A single phenylalanine, projecting from a helix, is the only aromatic residue at the site on the target, a DUF1667 domain-containing protein from Lentisphaerota. Around it lie aliphatic and charged helical residues, a short strand and several loops. The binder was a 78-residue minibinder. All structures were predicted, and every change in binding came from a computational model's assessment of those interfaces, not from measurement.

Target sequence: MKKALVCISCPMGCCLEAEISEQGEFLGLSGNHCARGAAYARQECLSPTRMVTALLPVPGIVTPLSVRTDKPLPKAQIFPCLEYLKTVKPSLPVRIGDIIVPDILNSGVNIIATRNLPSD

Starting binder sequence: GIDITPKQLKKALKVVKKAYPDVDVSGYKILYAEFDKEDYSLNVMLEMKDGKEYVVNVIYEKPDPDEDSPIESSVYEN

Folding the sequences together gives this model.
């Protein structure tokens, strides 16, 4: 089968067409102008995932906690992930890499802190 | 840091207005703003005229947030 994509790996935004076998194998690509576009198309066709970042307000301080996924999250789970994060209240102190939400939505993906926020 | 473009800020305000139609978005303070160029994620915290804080997270497919609709957006009153 053939899939049309728009490359997000660079500002050019190339229009791509990828071919996938019946068994889900990436067979080929056209329309790319660089190797990054080809890598992007392969990932999108086989496993449409991406990294997600978000902010979590921390009660009592003005600086919010920034967080991200520790590996790409399925695109279908991005909205449920963001909705779940609305309910999360992180405890201080927080260090970069701390797992704020383990195995979010049973995805195998953790939400981790991307900044330090000390207690007190 | 405030590290976003005027177009990105305009998008954040539109997200607030769409989710909270009764909120006056003509005046605001930017409490935090960041656009992650690796993940094309816009993250903004705003204080609106009502004195309330709004957290906005916008996920894009492309580096130019005004070119296409975002994949997802989320906003809530803190």
């Amino acid at each position: 089968m053939k899939k049309a994509l728009v490359c997000i790996s660079c500002p050019m935004g190339c229009c791509l067409e990828a071919e996938i076998s019946e068994q889900g194998e990436f067979l080929g690509l056209s329309g790319n102008h660089c190797a990054r576009g080809a890598a992007y198309a392969r990932q999108e066709c086989l496993s449409p995932t991406r990294m997600v970042t978000a902010l979590l307000p921390v009660p009592g301080i003005v600086t919010p906690l920034s967080v991200r996924t520790d590996k790409p999250l399925p695109k279908a789970q991005i909205f449920p992930c963001l909705e779940y994060l609305k309910t999360v209240k992180p405890s201080l102190p927080v260090r970069i890499g701390d797992i704020i939400v383990p195995d979010i939505l049973n995805s195998g993906v953790n939400i981790i802190a991307t900044r330090n926020l000390p207690s007190d | 840091g405030i590290d976003i473009t005027p177009k990105q800020l305009k998008k954040a305000l539109k997200v607030v207005k769409k989710a909270y139609p009764d909120v006056d978005v003509s005046g605001y303070k930017i409490l935090y703003a960041e656009f992650d160029k690796e993940d094309y994620s816009l993250n903004v915290m705003l204080e609106m005229k009502d004195g309330k804080e709004y957290v906005v997270n916008v996920i894009y497919e492309k580096p130019d947030p005004d070119e296409d609709s975002p994949i997802e957006s989320s906003v809530y009153e803190n």

The binder presented four strands to the target. The first three met the target's Thr53–Leu55 strand and the loops holding Arg50, Pro57 and Pro64, while the fourth lay against the helical surface from Ile78 to Lys86. Each variant was made from, and compared with, the best design so far, termed the template.

## Variant 1: Y32M

Y32M made the modelled interaction much weaker. Tyr32, on the binder's first strand, had rested against the target's Leu55 and Pro64, but with methionine the complex could not be placed reliably. A flat, rigid ring probably covers these nonpolar residues better than a flexible chain does. The starting design remained the template.

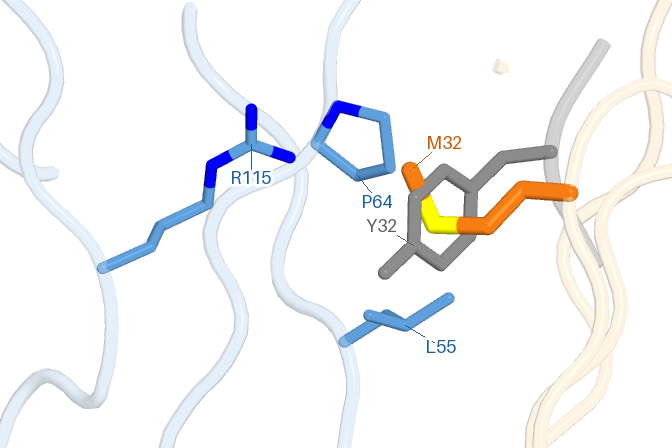
Y32M beside the target's Leu55, Pro64 and Arg115, with the old side chain gray, the new one orange and target residues blue. The close-ups each come from a single predicted structure, whose polar contacts are dashed; a bond that most other predictions lack is treated as absent in the text.

## Variant 2: V55T

The V55T variant was far inferior by the score and was discarded. Val55, on the binder's third strand, had contacted the target's Leu55 and Pro57; threonine gave no dependable binding arrangement. The two side chains are nearly the same shape, which suggests that a hydroxyl in place of a methyl was poorly tolerated in this nonpolar patch.

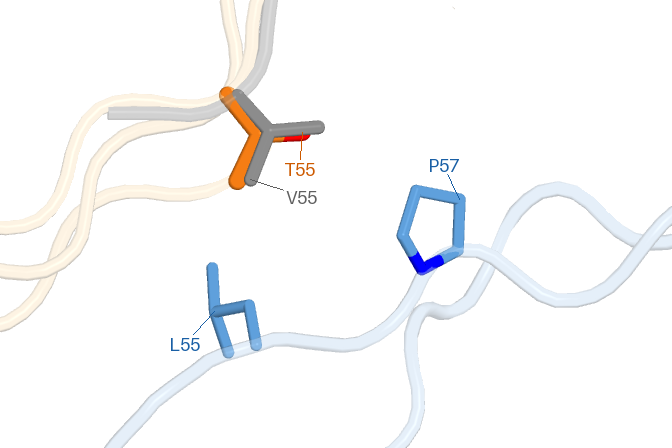
V55T, overlaid on the template's pose, with the target's Leu55 and Pro57.

## Variant 3: D36F/N43L

D36F/N43L was expected to be a much weaker binder, so the template stood. The binder's Asp36, on the first strand, had only grazed the target's Thr53, whereas Asn43, on the second, had hydrogen-bonded to it and lain against Ala54 and Leu55. No trustworthy complex emerged. Leucine cannot form that hydrogen bond, but the bulky phenylalanine may also have contributed.

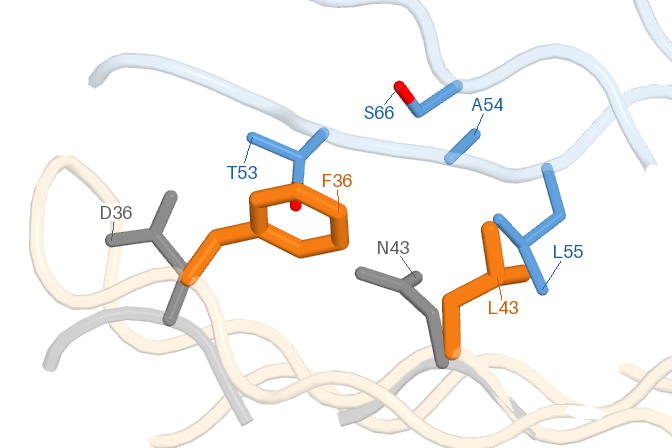
D36F/N43L, overlaid on the template's pose, with the target's Thr53, Ala54, Leu55 and Ser66.

## Variant 4: S74H

With S74H the modelled interaction became stronger. Ser74, on the binder's fourth strand, had reached only the target's Leu82. Histidine lay against Phe79, Leu82, Glu83 and Lys86 and hydrogen-bonded to Glu83, its ring offering both a packing face and polar nitrogens. This apparently outweighed the loss of a hydrogen bond from the binder's Val75 backbone to Lys86 and of its Tyr76 contact with Pro57. The variant became the template.

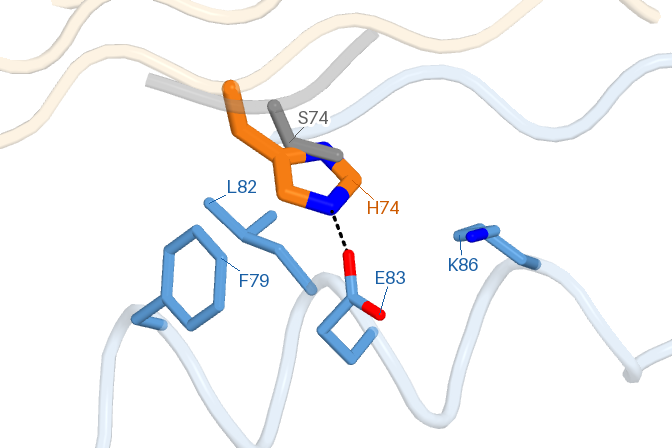
S74H with the target's Phe79, Leu82, Glu83 and Lys86.

## Variant 5: E72M/Y76T

E72M/Y76T proved far inferior by the score and was not kept. On the binder's fourth strand, Glu72 had lain against the target's Ile78 and Phe79, and Tyr76 against Lys86. The variant's position on the target was uncertain. Removing the tyrosine ring may have been costly, although its effect could not be separated from that of the methionine.

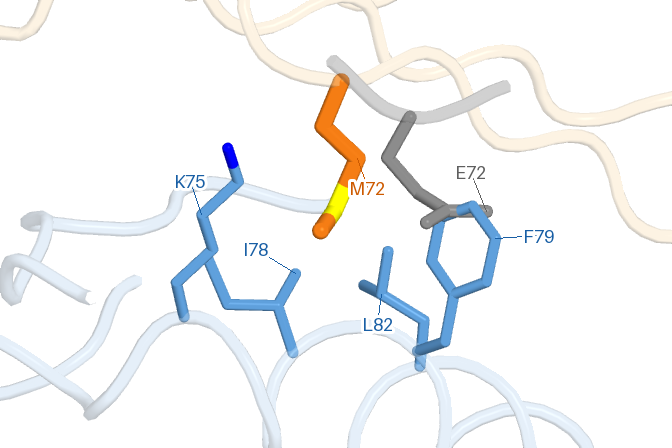
E72M with the target's Lys75, Ile78, Phe79 and Leu82.

## Variant 6: N57E

N57E greatly weakened the modelled interaction and was set aside. In the template, Asn57 of the binder's third strand touched the target's Ala54 and Leu82 and hydrogen-bonded to the backbone of Leu55. Glutamate yielded no reliable complex. Being longer, charged and unable to donate a hydrogen bond, it was probably ill suited to a position so near the target's backbone.

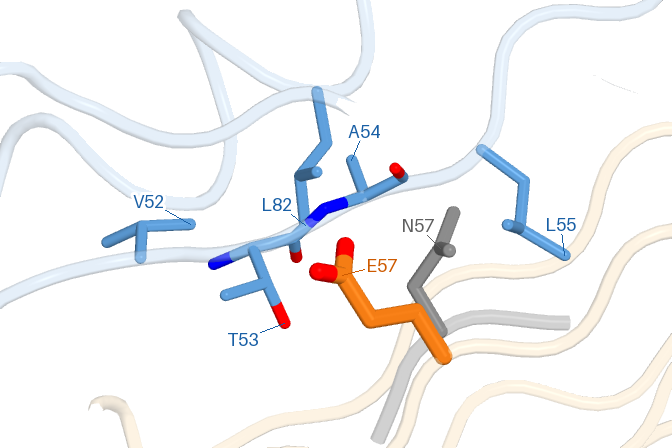
N57E, overlaid on the template's pose, with the target's Val52, Thr53, Ala54, Leu55 and Leu82.

## Variant 7: D36T/Y76R

A much weaker binder was expected from D36T/Y76R, leaving the template unchanged. The binder's Asp36 had made only marginal contact with the target's Thr53, while its Tyr76 had rested on Lys86. The model did not settle on a complex. Arginine would bring a positive charge close to that lysine, a plausible penalty, but neither substitution was tested alone.

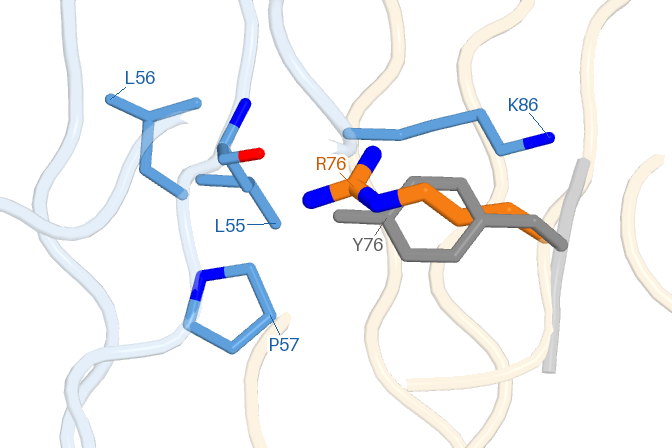
Y76R, overlaid on the template's pose, with the target's Leu55, Leu56, Pro57 and Lys86.

## Variant 8: E72I

E72I was far superior by the score. Isoleucine met the same target residues as glutamate, Ile78 and Phe79, so the gain probably came from matching a nonpolar surface with a nonpolar side chain; β-branched residues also favor strands. The binder's Asn57 gained a hydrogen bond to the target's Thr53 backbone and lost contact with Ala54, and its His74 no longer packed against Glu83. The new template carried S74H/E72I.

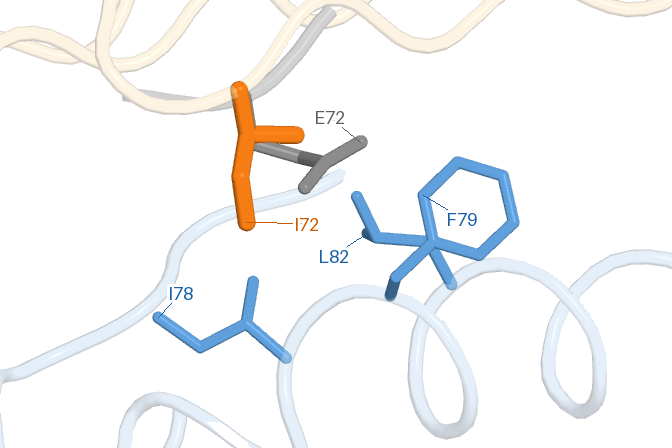
E72I with the target's Ile78, Phe79 and Leu82.

## Variant 9: V55W

The modelled interaction was much weaker with V55W, which was dropped. The binder's Val55 now contacted only the target's Pro57, and tryptophan left the docking unresolved. The indole was presumably too large for the space. Taken with the threonine result, this suggested a position that needed to be both small and nonpolar.

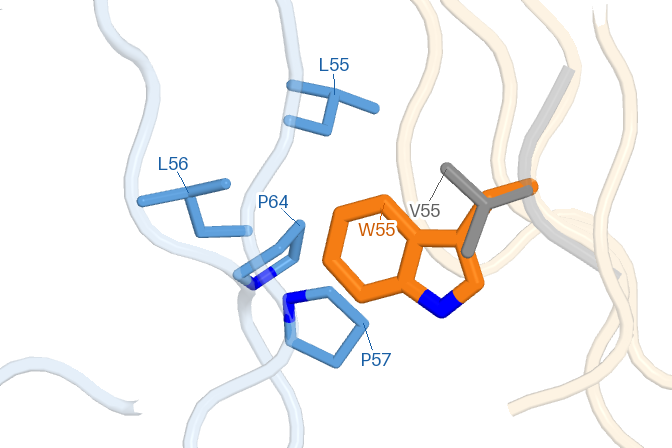
V55W, overlaid on the template's pose, with the target's Leu55, Leu56, Pro57 and Pro64.

## Variant 10: F35Y/V44A

F35Y/V44A was inferior by the score and was not retained. Position 35, on the binder's first strand, made no persistent target contact with either side chain, and position 44, on the second, only brushed the target's Leu55 in both forms. The binder's His74 regained packing with Glu83, while its Asn57 lost Leu82. These small shifts did not explain the result; an effect on the binder's own fold was possible.

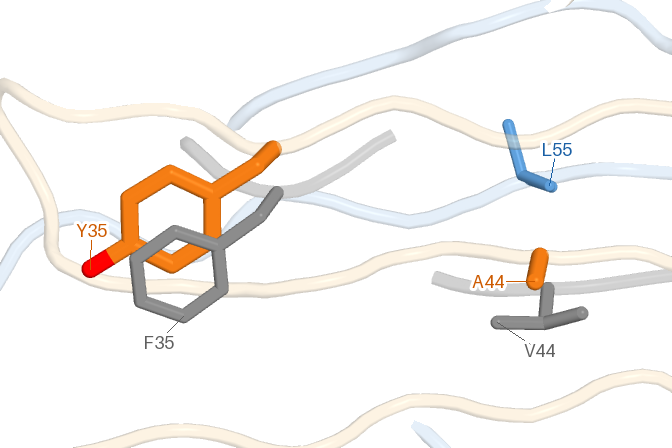
F35Y/V44A with the target's Leu55.

## Variant 11: I59W/I71E

I59W/I71E was expected to be a weaker binder, and the template was kept. Ile59, on the binder's third strand, had touched only the target's Arg50; tryptophan added Val52, Ile78, Leu82 and a hydrogen bond to the Thr53 backbone. On the fourth strand, glutamate lost the slight contact that Ile71 had with Arg50.

The binder's Ser41 and Asn43 moved against Thr53, with the serine's hydrogen bond switching there from Arg50. Its Asn43 lost Ala54, and its Asn57 lost the bond to the Thr53 backbone. The tryptophan may have displaced that bond, although the glutamate could equally have been responsible for the decline.

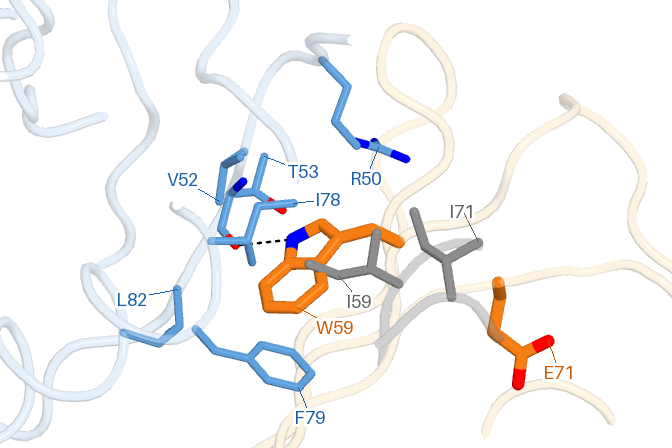
I59W/I71E with the target's Arg50, Val52, Thr53, Ile78, Phe79 and Leu82.

## Variant 12: S73M

S73M weakened the modelled interaction and was not carried forward. Serine and methionine at this position on the binder's fourth strand both only skimmed the target's Phe79, so the contacts offered no explanation. Strand side chains alternate between faces, and this one probably pointed away from the surface engaged by the binder's Ile72 and His74.

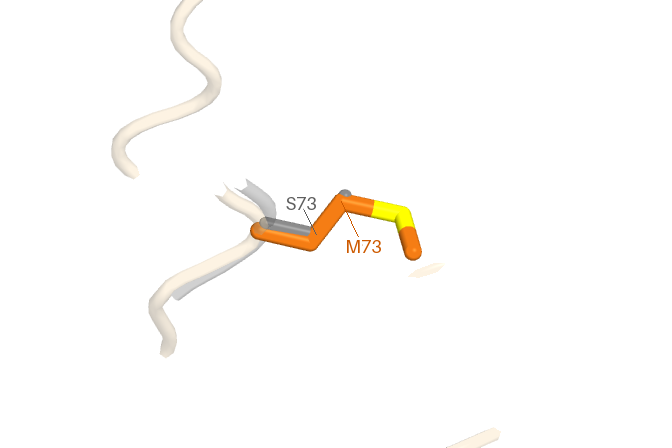
S73M, with no target residue near enough to be drawn.

## Variant 13: Y32K

By the score, Y32K was far inferior to the template, which remained in place. The binder's Tyr32 had still covered the target's Leu55 and Pro64, and lysine, like methionine earlier, produced no convincing complex. That charged and uncharged chains fared alike pointed to loss of the tyrosine ring as the common cause.

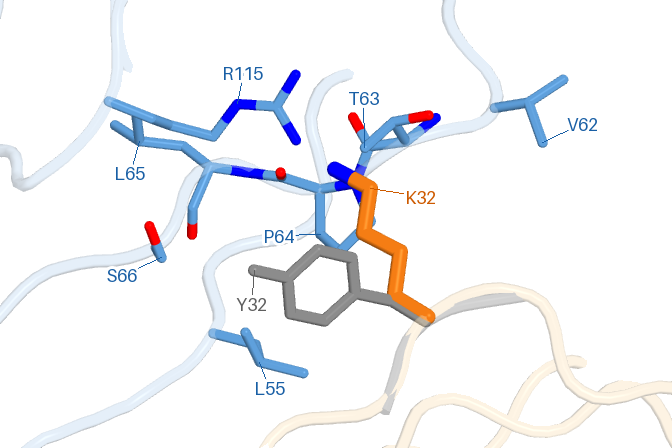
Y32K, overlaid on the template's pose, with nearby target residues including Leu55, Val62, Pro64 and Arg115.

## Variant 14: I72W

With I72W, a weaker binder was expected, so isoleucine was retained. The binder's Ile72 had lain against the target's Ile78 and Phe79, whereas tryptophan kept Ile78 but exchanged Phe79 for Lys75. The hydrogen bond from the binder's Ser41 also moved from Arg50 to Thr53. Hydrophobicity alone seemed insufficient here, with the compact side chain fitting the helix better.

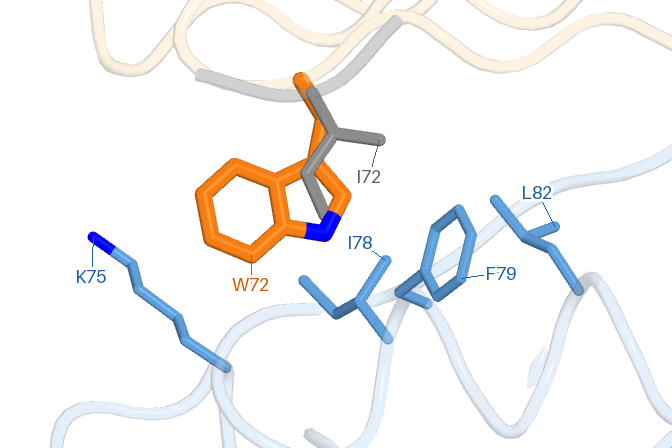
I72W with the target's Lys75, Ile78, Phe79 and Leu82.

## Variant 15: Y76M

Y76M left the modelled interaction much weaker and was rejected. Methionine kept the tyrosine's contact with the target's Lys86 and added Pro57, but the interface rearranged elsewhere. The binder's Asp39 gained packing and a hydrogen bond with Thr53, and its Val55 regained Leu55. Meanwhile its Ser41 and Asn43 lost their hydrogen bonds to Arg50 and Thr53, respectively, and its Met45 left Pro57. Tyr76 may therefore have helped to position the whole sheet, consistent with both paired variants that replaced it.

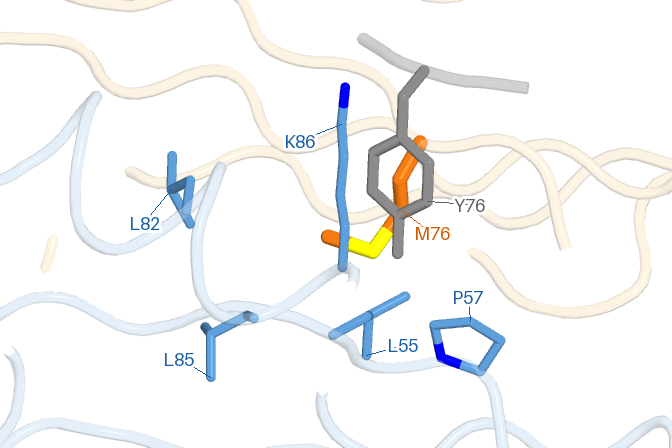
Y76M with the target's Leu55, Pro57, Leu82, Leu85 and Lys86.

## Variant 16: N57D

N57D was expected to be a far weaker binder, and the template was unchanged. The binder's Asn57 had hydrogen-bonded to the target's Thr53 backbone and touched Leu82; aspartate made no lasting contact, and the binder shifted. Its Ser41 lost the bond to Arg50, its Asn43 left Ala54 and its Met45 left Pro57. Aspartate matches asparagine in size, so the trouble with both acidic replacements probably lay in their charge or missing hydrogen-bond donor.

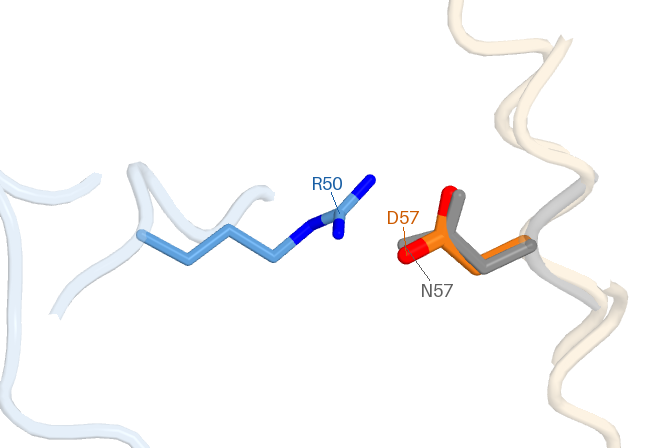
N57D, with the previous binder overlaid on the new pose, near the target's Arg50.

## Variant 17: D39N/S41I

D39N/S41I was superior by the score and became the template. At position 39, in a binder loop, asparagine preserved the backbone hydrogen bond to the target's Arg50 but lost aspartate's contact with Met51. On the second strand, Ile41 gave up serine's hydrogen bond to Arg50 and settled against Val52 and Thr53. Nonpolar packing may have been worth more than a bond that had changed partners between variants, although neither substitution could be credited alone.

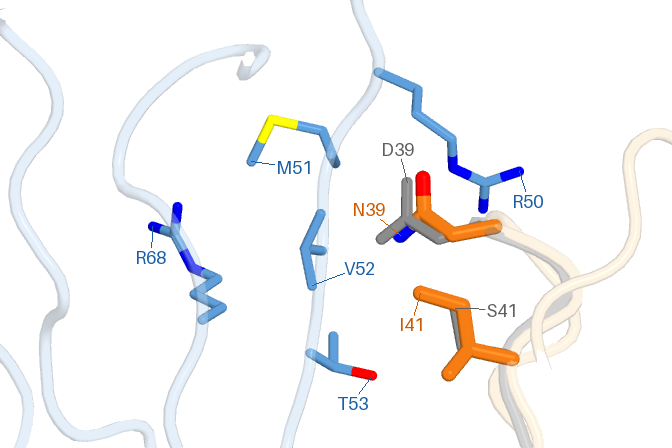
D39N/S41I with the target's Arg50, Met51, Val52, Thr53 and Arg68.

## The final design and the requirements of the site

The best design combined D39N/S41I/E72I/S74H. It was far superior to the starting design by the score, and its interface was predicted with confidence.

Final binder sequence: GIDITPKQLKKALKVVKKAYPDVDVSGYKILYAEFDKENYILNVMLEMKDGKEYVVNVIYEKPDPDEDSPIISHVYEN

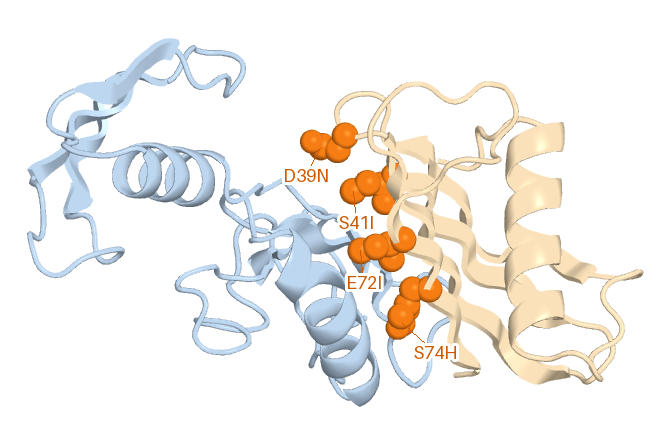
The whole final complex, with the target pale blue, the binder pale orange and side chains that differ from the start shown as orange spheres.

Against the target's Leu55, Pro57 and Pro64, the predictions favored an aromatic ring at binder position 32 and a small nonpolar side chain at 55, with Met45 completing the patch. Along the target's strand, they favored a neutral amide at binder position 57, bonded to the Thr53 backbone. The binder's Asn43 also bonded to Thr53, and its Ile41 covered Val52, though both were tested only in paired substitutions. Backbone hydrogen bonds from binder positions 39 and 60 to Arg50, and a salt bridge from its Glu61 to Lys75, were present in both the starting and final designs.

On the target's helical surface, the predictions favored a compact, branched hydrophobe at binder position 72 beside Ile78, a histidine at 74 that spanned Phe79, Leu82 and Lys86 while bonding to Glu83, and a tyrosine at 76 against Lys86. They disfavored flexible chains in place of either interface tyrosine, acidic residues at binder position 57, a hydroxyl at 55 and tryptophan at 55 or 72. Additional contacts at one position were no guarantee of stronger predicted binding, particularly when hydrogen bonds to the target's strand were disturbed.